The target is a cyclic nucleotide-binding domain-containing protein from Bacilli.

Target sequence: MRKIDIDNFHFKNFNVEELEKYMTTKQIPAKTTLLYEGDVADKIFLVEKGLLRLWNNDDGKDITFQFFFEGHFVSSFESLYTGEPSNFSIESLEDSNVKILDKRTFDKFINQYEEVREMFTQLMCHRFIDYTHFFLSRIKENPQDRYEELIAKQPEILKRVPQYYIATYLGITPVSLSRIRNKLNKVD

Starting minibinder sequence: RRRDDDDDDSDEDREERKEFAKMFKKFYKNFKNDVLNNDDLSDDEILQEMIKYHRLYMKLRKRL

All structures and binding changes described here are computed predictions, untested by experiment.

What happens when the binder's second helix takes two mutations, Ile46 to Met and Arg61 to Leu?

Result: A predicted loss against the starting design, which remains the incumbent, or best so far. Binder Ile46 originally rests on target Thr121, and binder Arg61 lies against target Phe65 and Phe135. Leucine shortens that reach, and methionine is more flexible than isoleucine. The variant cannot be placed reliably on the target, however, so its contacts are unknown and neither mutation can be singled out.

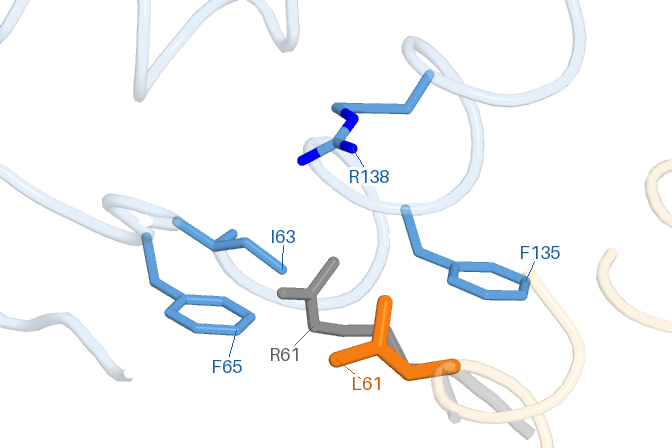
Binder Arg61 to Leu near target Phe65 and Phe135, with the old side chain gray, the new one orange and target residues blue. Dashes in these pictures mark polar contacts in a single prediction; only those that persist from model to model count as bonds in the text.

How does Lys25 to Arg, in the binder's first helix, fare?

Result: It is predicted to weaken binding. The lysine sits near target Lys140, and arginine keeps that like charge on a larger group. With no dependable model of the new complex, the cause stays open.

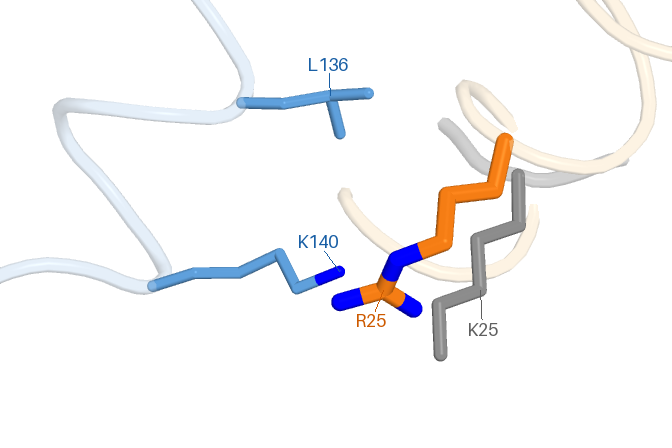
Binder Lys25 to Arg beside target Leu136 and Lys140.

What does Leu47 to Ile do in the binder's second helix?

Result: The mutation brings a predicted loss. Leucine nestles among target Tyr81, Phe120, Thr121 and Met124. Isoleucine branches closer to the backbone and may fit less well, though the variant's placement is uncertain.

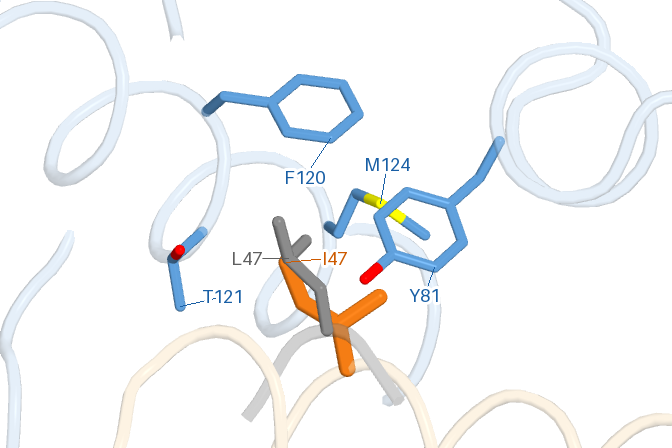
Binder Leu47 to Ile among target Tyr81, Phe120, Thr121 and Met124.

One turn along that helix, what about Ile51 to Tyr?

Result: This is predicted to weaken binding. Isoleucine contacts target Glu78, Tyr81 and Thr82. A tyrosine ring could crowd that surface, but there is no trustworthy bound structure to check.

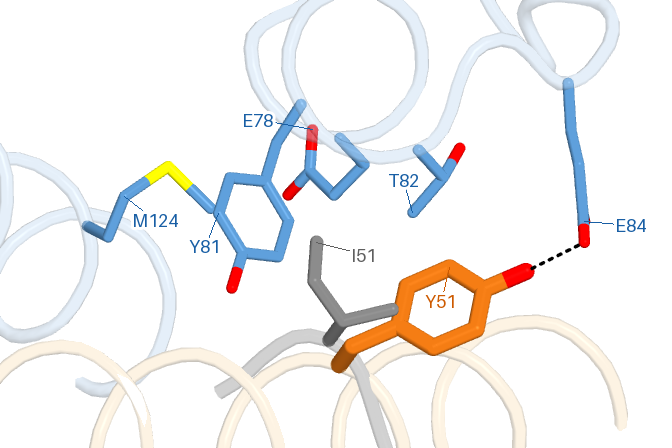
Binder Ile51 to Tyr near target Glu78, Tyr81 and Thr82.

What follows from Phe24 to Met with Val35 to Gln, both in the binder's first helix?

Result: A large predicted loss. Binder Phe24 covers target Thr132, Phe135 and Leu136, whereas binder Val35 only grazes target Cys125. Losing the ring is a plausible cause, but the mutations come together and the new contacts are unresolved.

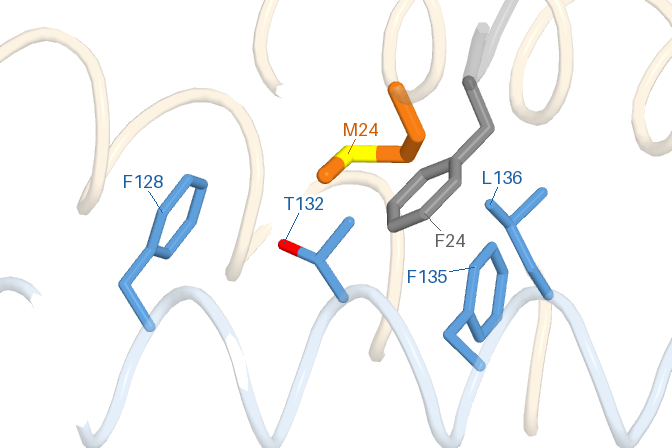
Binder Phe24 to Met, laid onto the earlier design's pose, with target Thr132, Phe135 and Leu136.

How does the binder respond to Arg17 to His in its first helix and Tyr53 to Trp in its second?

Result: The pair is predicted to weaken binding. The arginine just brushes target Ile139, and the tyrosine leans on target Phe128. Tryptophan may be too bulky there, although an uncertain binding position leaves either mutation suspect.

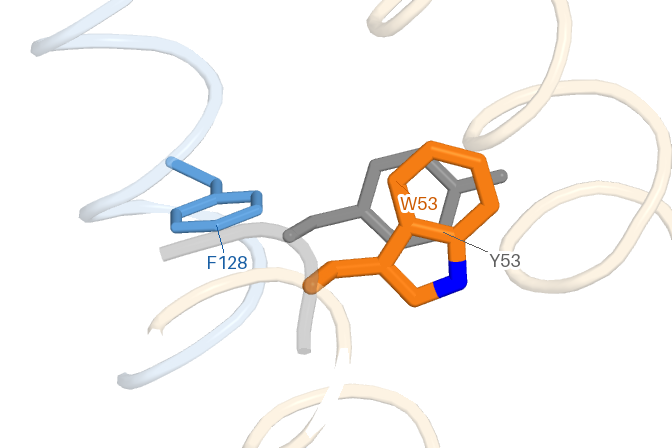
Binder Tyr53 to Trp beside target Phe128.

What comes of Gln48 to Asp and Tyr57 to Gln, both in the binder's second helix?

Result: A predicted gain, and this variant becomes the incumbent. Binder Gln48 hardly reaches target Tyr81, while aspartate forms a hydrogen bond to it. Binder Tyr57 lies against target Phe128, Tyr131 and Phe135; glutamine keeps the latter two and adds packing and a hydrogen bond with target Thr132.

Elsewhere, binder Arg55 gains a salt bridge to target Glu78, and some packing shifts, with binder Ile46 leaving target Thr121. Giving two target hydroxyl groups polar partners may explain the gain, but neither mutation can claim it alone.

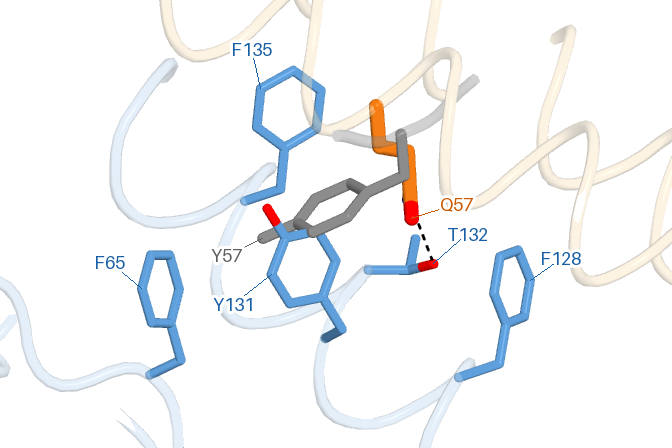
Binder Tyr57 to Gln among target Phe128, Tyr131, Thr132 and Phe135.

With Asp48 and Gln57 carried forward, what does binder Leu47 to Asn do?

Result: It is predicted to strengthen binding, so Asn47 joins the incumbent. Asparagine retains leucine's contacts with target Tyr81, Thr121 and Met124 and adds a hydrogen bond to Thr121. Binder Ile46 returns to that threonine, and binder Tyr28 meets target Ile129. This partly hydrophobic site seems to suit a compact amide that can both pack and pair with a hydroxyl.

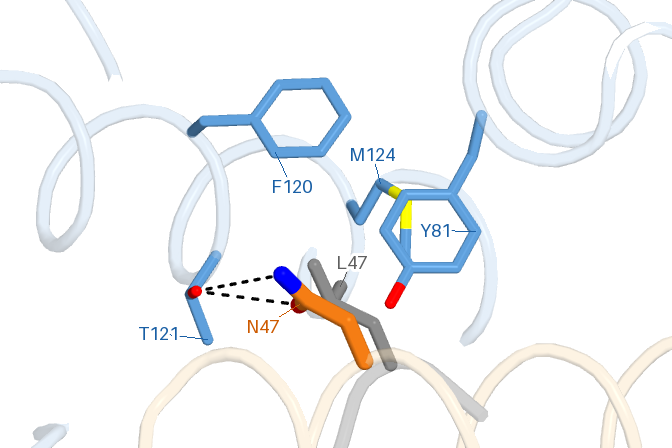
Binder Leu47 to Asn with target Tyr81, Thr121 and Met124.

What is the effect of His54 to Phe, midway along the binder's second helix?

Result: The predicted loss is large. Histidine touches target Phe128 and Tyr131; phenylalanine keeps both and also reaches target Glu78 and Phe88. Meanwhile, binder Arg55 loses its salt bridge to Glu78, and binder Tyr28 and Gln57 lose packing against target Ile129 and Thr132, respectively. A nonpolar ring beside the glutamate may disturb its charge pairing, costing more than the extra packing returns.

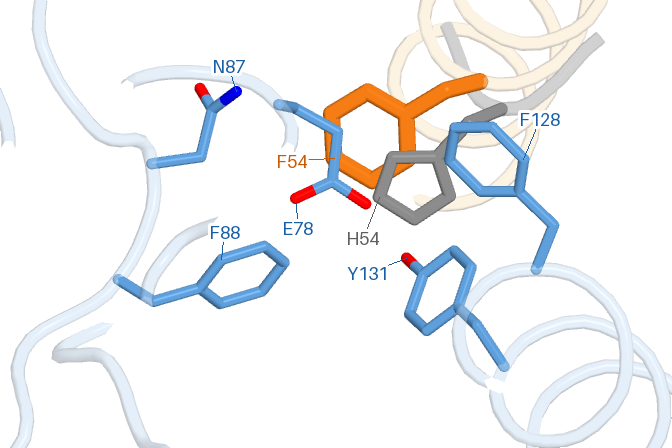
Binder His54 to Phe among target Glu78, Phe88, Phe128 and Tyr131.

What if binder Asn47 to Met accompanies His54 to Phe?

Result: Together they are predicted to weaken binding greatly. Methionine keeps asparagine's neighbours and adds target Phe120, but forfeits the hydrogen bond to target Thr121. Binder Phe54 again reaches target Glu78 and Phe88, this time leaving Phe128, and binder Arg17 and Phe20 lose interactions with target Ile139. Since His54 to Phe is costly by itself, methionine's share is unclear.

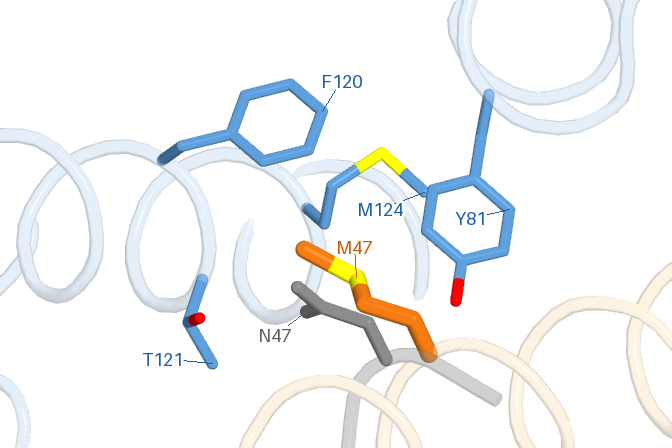
Binder Asn47 to Met near target Tyr81, Phe120, Thr121 and Met124.

How does binder Asn47 to Phe fare on its own?

Result: A large predicted loss. The ring adds target Phe120 to the existing contacts but cannot hydrogen-bond to target Thr121, which also loses touch with binder Ile46. Packing around target Phe128 rearranges as well. Across the side chains tried here, modest size and a polar partner for the threonine appear to matter more than hydrophobic bulk.

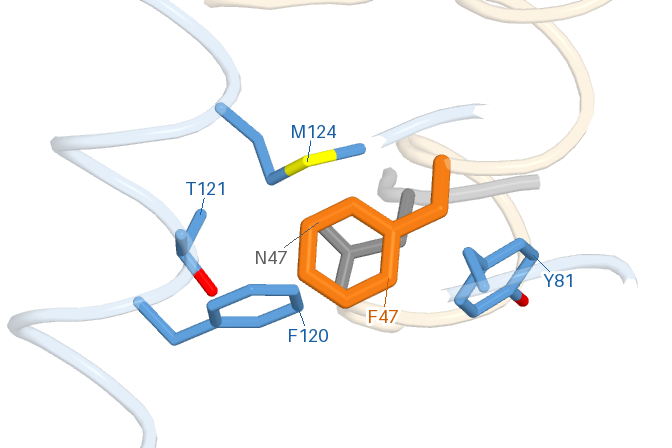
Binder Asn47 to Phe among target Tyr81, Phe120, Thr121 and Met124.

In the binder's first helix, what does Ala21 to Phe do?

Result: Predicted binding is essentially unchanged, and the incumbent keeps alanine. Alanine touches only target Lys140, while phenylalanine also reaches target Leu136 and Ile139. Binder Lys25 is no longer close to the like charge of Lys140, but a backbone hydrogen bond between binder Asp44 and target Tyr81 disappears. These effects may cancel.

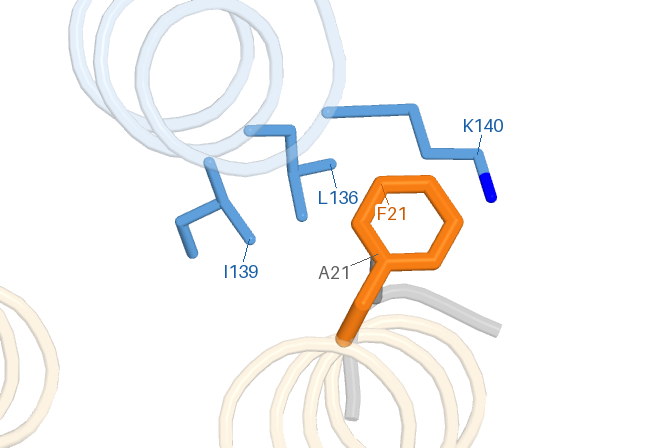
Binder Ala21 to Phe beside target Leu136, Ile139 and Lys140.

What happens with Phe24 to Met and His54 to Ile, one in each binder helix?

Result: The variant is predicted to weaken binding sharply. At binder position 24, methionine holds target Phe135 but lets go of Leu136. At position 54, isoleucine keeps target Phe128 and trades Tyr131 for Glu78, again placing a nonpolar group by the acid. Binder Arg17 also parts from target Ile139. Both mutations remove a ring, and either or both could be responsible.

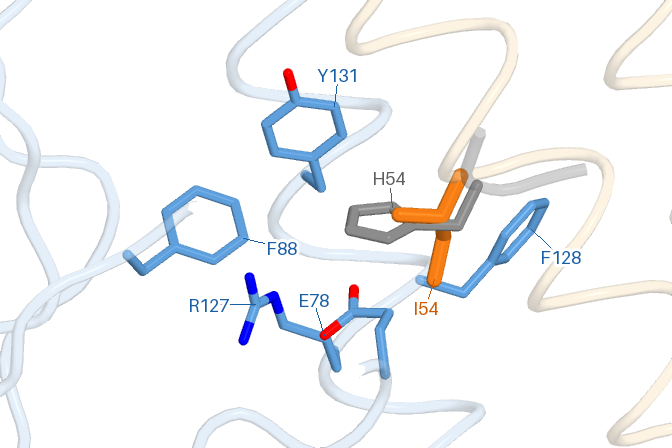
Binder His54 to Ile near target Glu78, Phe128 and Tyr131.

What about Arg55 to Pro in the binder's second helix?

Result: This gives a large predicted loss. Arginine forms salt bridges with target Glu78 and Glu84. Proline has no charge to offer them and lacks the backbone hydrogen a regular helix needs. Both could matter, though the variant has no reliable bound model.

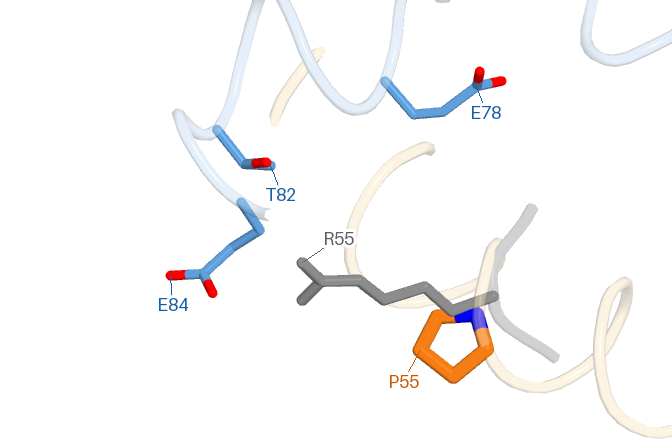
Binder Arg55 to Pro with target Glu78, Thr82 and Glu84.

How does Lys32 to Arg, in the binder's first helix, turn out?

Result: A predicted gain, making this variant the incumbent. Lysine only skims target Ile6, whereas arginine settles against it, despite lying near the like charge of target Arg2. Binder Ile46 gains contact with target Lys3, and binder Gln57 with target Phe135, while binder Asp44 loses its backbone hydrogen bond to target Tyr81. The added packing plausibly outweighs those costs.

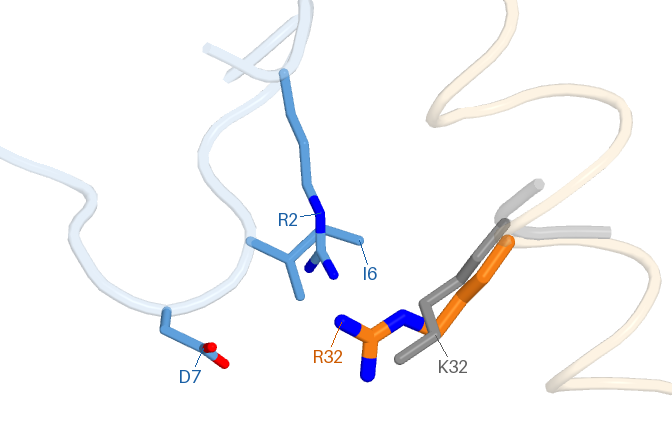
Binder Lys32 to Arg near target Arg2, Ile6 and Asp7.

This variant is the best overall, with a large predicted gain over the start. It carries Lys32 to Arg, Leu47 to Asn, Gln48 to Asp and Tyr57 to Gln.

Final sequence: RRRDDDDDDSDEDREERKEFAKMFKKFYKNFRNDVLNNDDLSDDEINDEMIKYHRLQMKLRKRL

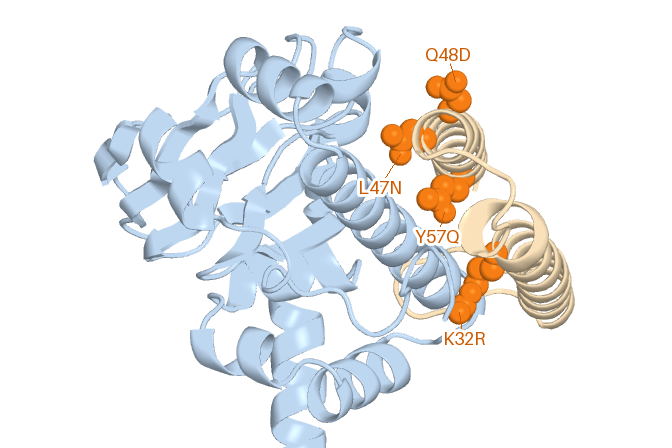
The whole final complex, with the target pale blue, the binder pale orange and side chains that differ from the start as orange spheres.

The predictions favor a binder whose two helices cover the target's hydrophobic surface, from Met124 to Ile139, while pairing with the polar groups in and around it. Binder position 47 does best with a compact hydrogen-bonding side chain, asparagine, facing target Thr121. Binder Asp48 and Gln57, favored as a pair, supply partners for target Tyr81 and Thr132. Arginine suits binder position 55, opposite target Glu78 and Glu84, and position 32, where it reaches target Ile6. The models also support keeping the binder's polar ring at His54, its aliphatic Ile51 and, on evidence from paired mutations only, its aromatic Phe24.

In the binder, the predictions argue against hydrophobic bulk at 47, tyrosine at 51, nonpolar replacements at 54, proline at 55 and arginine at 25. Extra packing is a poor predicted bargain when it costs the hydrogen bond to target Thr121 or the salt bridge to target Glu78.